A leucine in a loop, directly beside an aspartate, marked this site on the DUF4313 domain-containing protein from Corynebacterium. The binder was a 63-residue helical minibinder. All structures and binding effects described here were computed, and none was measured in an experiment.

Target sequence: MGNTDWNIPLNFYGKHFDLTVKVERYLDGGRIALQLTHLEDGWEECFTTLTVNSPDIFLEDEDRQVIVSHNVAKETLNAVIASGFLEPEPDAAVQMNMARVFVYSLTDKALEWVQGKLEDVPAV

Starting binder: LSLDRLQRVAAASTPGQVMTFLAQHLTVRDHERLVPQARREGDDTILRILDEFLRAAEARAAQ

The predicted pose of the binder on its target:
Amino acid sequence: MGNTDWNIPLNFYGKHFDLTVKVERYLDGGRIALQLTHLEDGWEECFTTLTVNSPDIFLEDEDRQVIVSHNVAKETLNAVIASGFLEPEPDAAVQMNMARVFVYSLTDKALEWVQGKLEDVPAV
Amino acid sequence: LSLDRLQRVAAASTPGQVMTFLAQHLTVRDHERLVPQARREGDDTILRILDEFLRAAEARAAQ
Repeated sequence: MGNTDWNIPLNFYGKHFDLTVKVERYLDGGRIALQLTHLEDGWEECFTTLTVNSPDIFLEDEDRQVIVSHNVAKETLNAVIASGFLEPEPDAAVQMNMARVFVYSLTDKALEWVQGKLEDVPAV
Repeated sequence: LSLDRLQRVAAASTPGQVMTFLAQHLTVRDHERLVPQARREGDDTILRILDEFLRAAEARAAQ
């Protein structure tokens, strides 16, 4: 279950990217951290960081909700939504210093997938 | 987050700005990867920054 990739096809400035979601946790506060990555000449390379951490922003459900970085292009966010990873409507808009950021919820399918990735730790 | 990016941020920022940057971007796996990498380069400044951040994050979690 947690061993498959979540693929997000993206056409960006006339180029096609086959993005995958990389799931981690932020050290400060343990919230879900998401990167969009792709293969470049056989190596995993970061395309963009989808989320940003701001512990001062209240999240009603930290297992389902993420803060989308203001640096994520609209086209990229739309591709993430179209893949079924995030619910299409943001839960909230919040001011973070000089940027307005939006809180999104994972879909039920994405939530199950993300939790599987977080539980996929080698046995001791 | 790469060690090179963190070194550039640390060189261009106040200590408080570096701690905010780490709060916003540093994952558990980043920390696990970056500490040994900074030790291999002998970058004591980055090692102290990462240790200070970990201690602060642990203190906040205990509240």

At the start, binder V28, H31, F53 and L54 surrounded that leucine, target L27, while binder R60 formed a salt bridge with target D28. The backbones of binder Q24, L26 and V28 hydrogen-bonded to those of target N53, L27 and R25, respectively. Each trial made its replacements in the binder, beginning from the running best.

## Trial 1: The first helix

Q7→R left computed binding about where it was. Neither glutamine nor arginine kept up any contact with the target, so the added charge had no steady partner there. The starting design remained the running best.

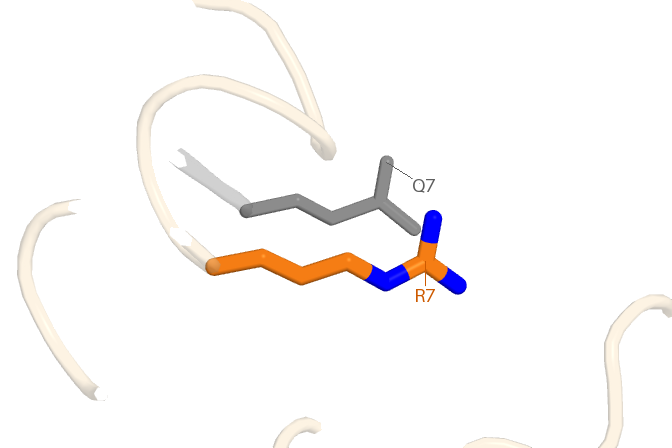
Binder Q7→R, with no target residue near enough to draw; close-ups show old side chains in gray, new ones in orange and target residues in blue. These views use one predicted model apiece and draw its polar contacts as dashes; the text counts only contacts that most of the models share.

## Trial 2: Helices 2 and 4

With Q24→A and F53→D, computed binding went down. Alanine kept the backbone hydrogen bond to target N53 but lost glutamine's packing against V52. Phenylalanine had covered target L27 and D28, whereas aspartate only grazed L27 and plausibly brought an unwelcome negative charge near D28. Either replacement could have been responsible, and both were dropped.

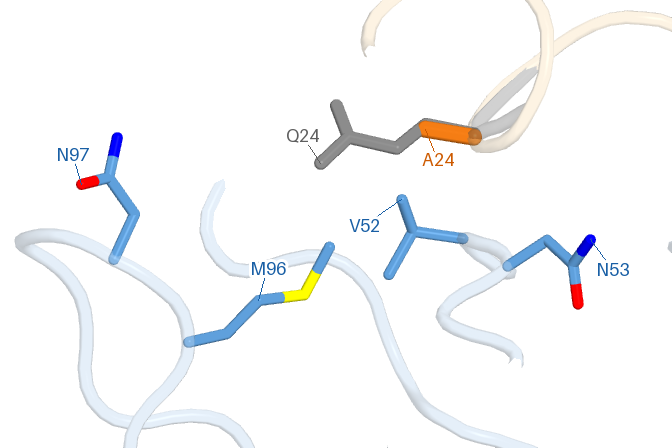
Binder Q24→A beside target V52, N53, M96 and N97.

## Trial 3: Positions 25 and 29

The predicted effect of H25→R with R29→N was neutral. In helix 2, histidine had brushed target Y26 and V52, and arginine brushed only Y26. In helix 3, asparagine lay against target E24 as arginine had. With so little altered at the interface, the running best stood.

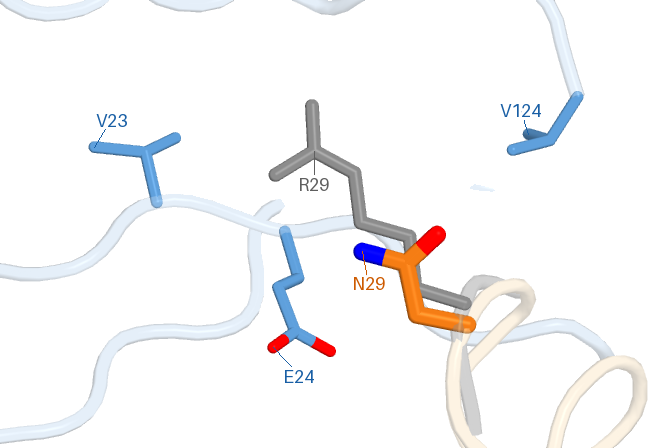
Binder R29→N near target V23, E24 and V124.

## Trial 4: The end of helix 2

Q24→E came out level in the prediction and was not kept. Glutamate preserved the backbone bond to target N53, trading contact with V52 for packing on M96 and a hydrogen bond to N97. The new contacts apparently just made up for the old one.

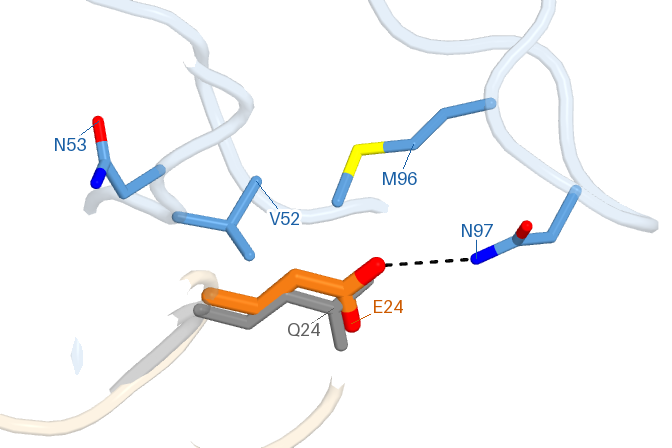
Binder Q24→E among target V52, N53, M96 and N97.

## Trial 5: A loop and helix 4

S13→L together with F53→H made the design more likely to bind, by the model. Loop position 13 had no lasting target contact with either side chain. Histidine sat against target L27 and D28 as phenylalanine had, while binder A57 gained packing on L27 and binder R60 on D28 and P55.

A smaller, more polar ring may have suited this partly greasy, partly charged surface and let helix 4 settle closer. The replacements were never separated, however, so neither could take the credit. Both entered the running best.

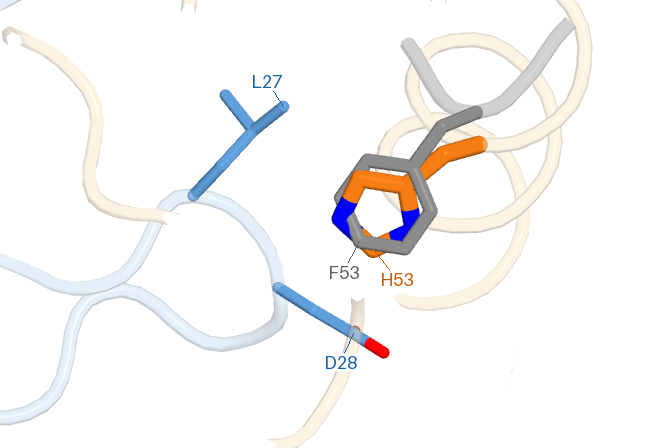
Binder F53→H against target L27 and D28.

## Trial 6: Positions 26 and 30

Computed binding went down sharply with L26→N and D30→L, and the model could no longer place the binder reliably. L26, in the loop between helices 2 and 3, had made a backbone bond to target L27. Binder D30 had sat near the like-charged target E24, but any relief from removing that charge was not enough. A disturbed loop was one possible cause, and the pair was discarded.

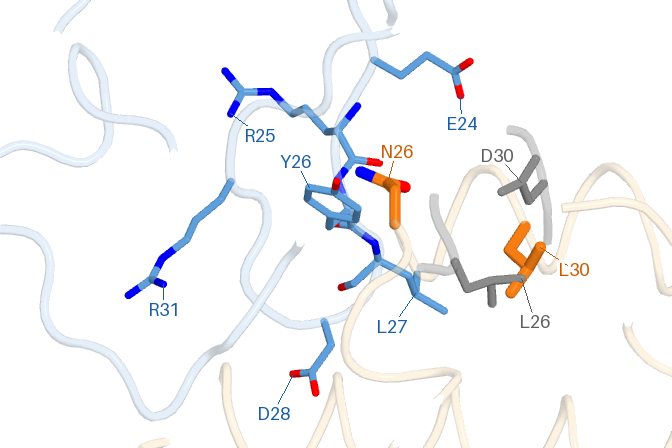
Binder L26→N and D30→L, laid onto the earlier pose, near target E24, R25, Y26, L27 and D28.

## Trial 7: Positions 24 and 26

Q24→I with L26→Y made the design neither more nor less likely to bind, by the model. Both backbone bonds survived. Isoleucine added target M96 to the existing V52 contact, and tyrosine leaned on target L27, but binder H31 lost its own contact with L27. Gains and losses may have cancelled, and neither replacement was retained.

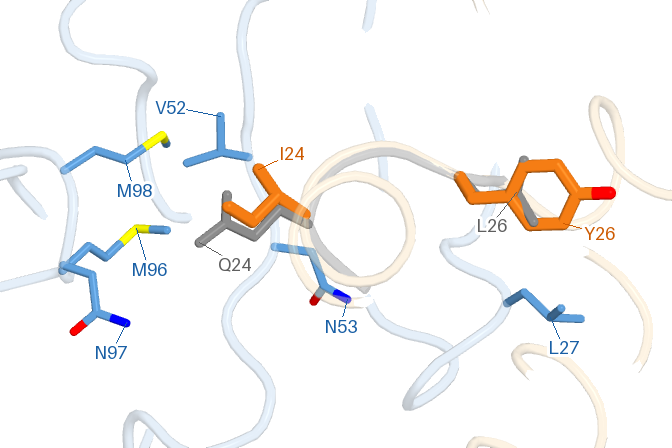
Binder Q24→I and L26→Y near target L27, V52, N53 and M96.

## Trial 8: Two arginines

The design carrying R29→H and R60→K came out behind in the prediction. Histidine still rested on target E24. Lysine kept the salt bridge to target D28 but lost the packing that arginine's broad, flat end could offer D28 and P55. Elsewhere, binder A23 gained contact with target D28 and binder V28 lost packing on target R25. Charge alone seemed insufficient at position 60, though the histidine may have shared the blame. Both arginines stayed.

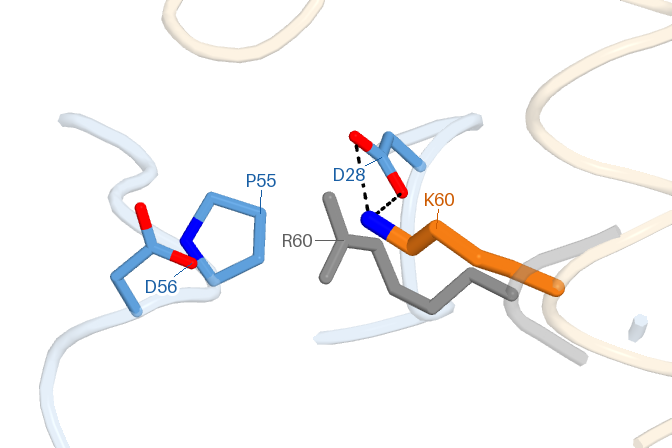
Binder R60→K facing target D28, P55 and D56.

## Trial 9: A glutamate in helix 3

E32→L had a positive predicted effect and joined the running best. Glutamate had made no stable target contact, whereas leucine packed against P122 in the target's C-terminal tail. Binder V28 also reached P122 and A123, and binder R29 formed a salt bridge with target E24.

In exchange, binder T27 lost its hydrogen bond to target E24 and its contact with Y26, and binder V28 no longer packed on target R25. Removing a negative charge may have helped helix 3 approach the acidic target's tail.

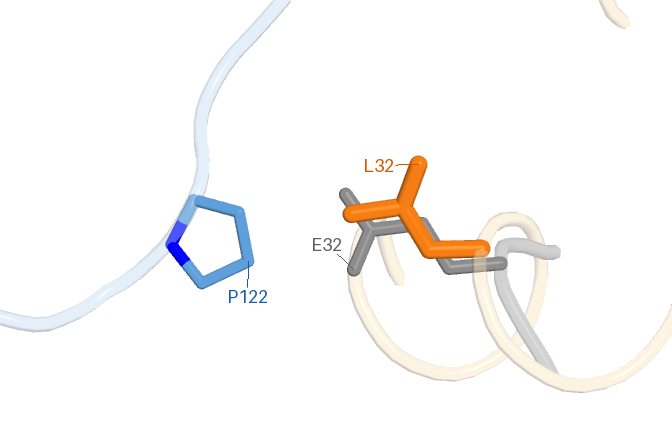
Binder E32→L next to target P122.

## Trial 10: Where helix 2 meets the loop

H25→Q with L26→K left the design far less likely to bind, by the model, and was set aside. H25 had lightly touched target Y26 and V52, and L26 had bonded to the backbone of target L27. The variant had no dependable bound arrangement, so its contacts could not show which replacement mattered.

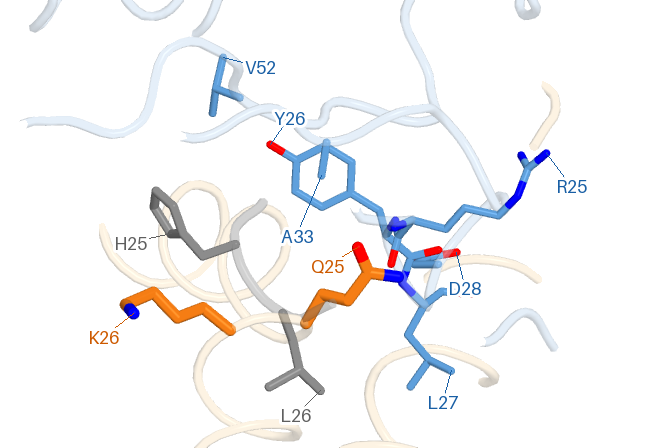
Binder H25→Q and L26→K, laid onto the earlier pose, near target R25, Y26, L27, D28 and V52.

## Trial 11: Along helix 4

For L54→W with R60→Y, the predicted effect was negative. Tryptophan kept leucine's contact with target L27 and extended to V124. Arginine had by then been forming salt bridges with target D28 and D56 and packing on D28 and P55, while tyrosine merely skimmed D28 and P55. Losing the positive charge beside these aspartates was the likelier cause, although the tryptophan was not tested alone. Neither was carried forward.

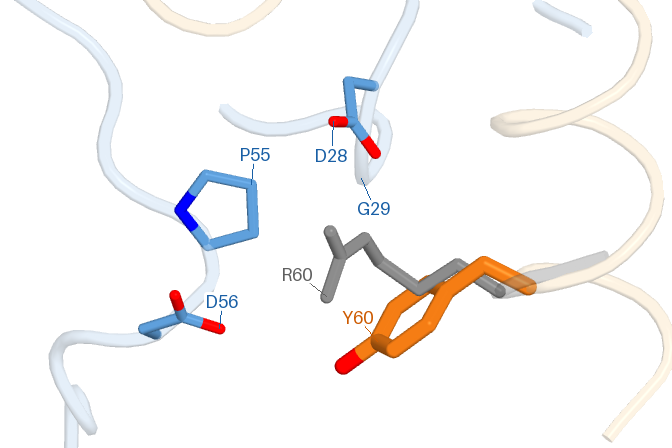
Binder R60→Y near target D28, G29, P55 and D56.

## Trial 12: Position 25 alone

H25→Y came out far behind in the prediction, and the model found no convincing placement for it. Histidine's faint contacts with target Y26 and V52 did not explain so large a change. Since arginine had been tolerated here in trial 3, a rigid, larger ring may have been the difficulty, rather than size alone. H25 was kept.

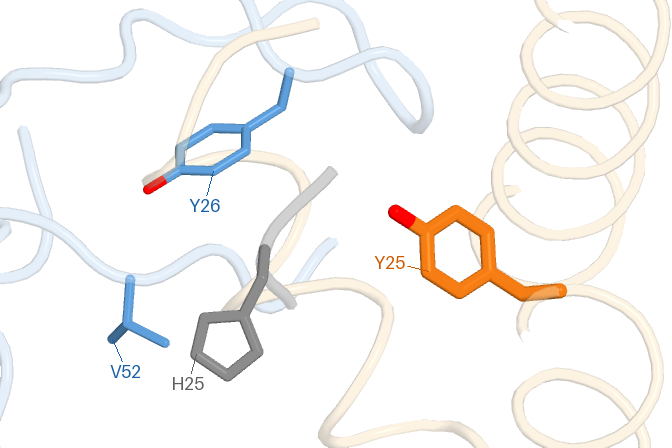
Binder H25→Y, laid onto the earlier pose, beside target Y26 and V52.

## Trial 13: Back to position 32

Computed binding held steady with L32→Q, so leucine stayed. Glutamine packed on target P122 just as leucine had. Because glutamine resembles the original glutamate without its charge, the gain in trial 9 probably owed more to neutrality than to a greasy side chain.

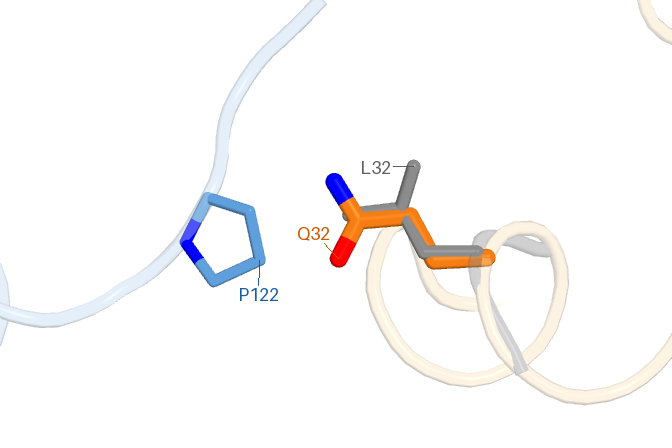
Binder L32→Q against target P122.

## Trial 14: A ring in helix 3

H31→F made no appreciable difference to the prediction and was not adopted. Both rings rested against target L27, suggesting that histidine's polar atoms were not essential here.

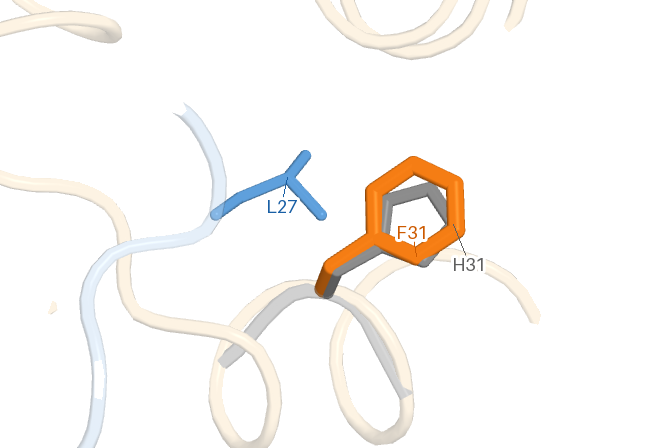
Binder H31→F beside target L27.

## Trial 15: Position 26 alone

L26→W sent computed binding down, and leucine was retained. Tryptophan kept the backbone bond to target L27 and packed against it too. Binder T27 gained contact with target Y26, and binder V28 with R25 and V124. These added contacts did not account for the decline. Perhaps the loop could accommodate tyrosine, as in trial 7, but was strained by the bulkier tryptophan.

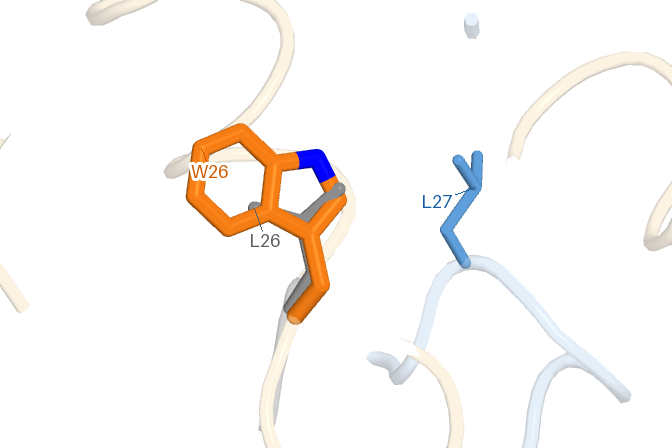
Binder L26→W next to target L27.

## Trial 16: Either side of the loop

A23→V with V28→L finished even with the running best in the prediction, and neither was kept. Both positions preserved their backbone hydrogen bonds. Valine at 23 touched target P55 in place of D28, and leucine at 28 added V124 to its contacts with L27, P122 and A123. Binder H53 meanwhile lost contact with target D28, possibly offsetting the extra reach.

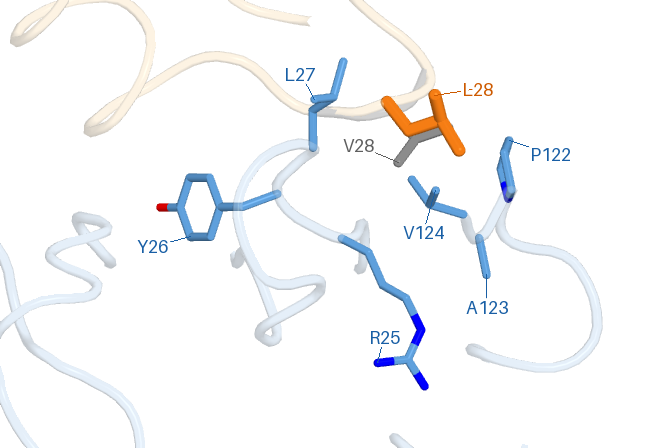
Binder V28→L among target R25, Y26, L27, P122, A123 and V124.

## What the predictions favored

The best design overall came from trial 9 and carried S13→L, E32→L and F53→H. It came out far ahead of the start in the prediction, with a confidently modelled interface.

Final binder: LSLDRLQRVAAALTPGQVMTFLAQHLTVRDHLRLVPQARREGDDTILRILDEHLRAAEARAAQ

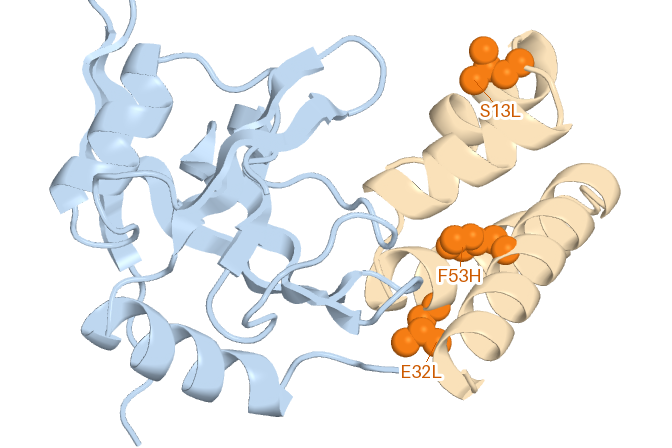
The final complex, with the target in pale blue, the binder in pale orange and side chains that differ from the start as orange spheres.

The predictions favored a binder that enclosed target L27 with nonpolar side chains at 28, 54 and 57 and rings at 31 and 53. Binder positions 23, 24, 26 and 28 anchored the interface through backbone hydrogen bonds, with position 24 accepting varied side chains. Arginine at 60 suited target D28, P55 and D56, arginine at 29 paired with target E24 in the final design, and uncharged leucine or glutamine at 32 suited target P122.

The model argued against glutamate at 32, tryptophan at 26 and especially tyrosine at 25. With less certainty, because they were tried only in pairs, it also disfavored aspartate at 53, asparagine or lysine at 26, and giving up arginine at 60.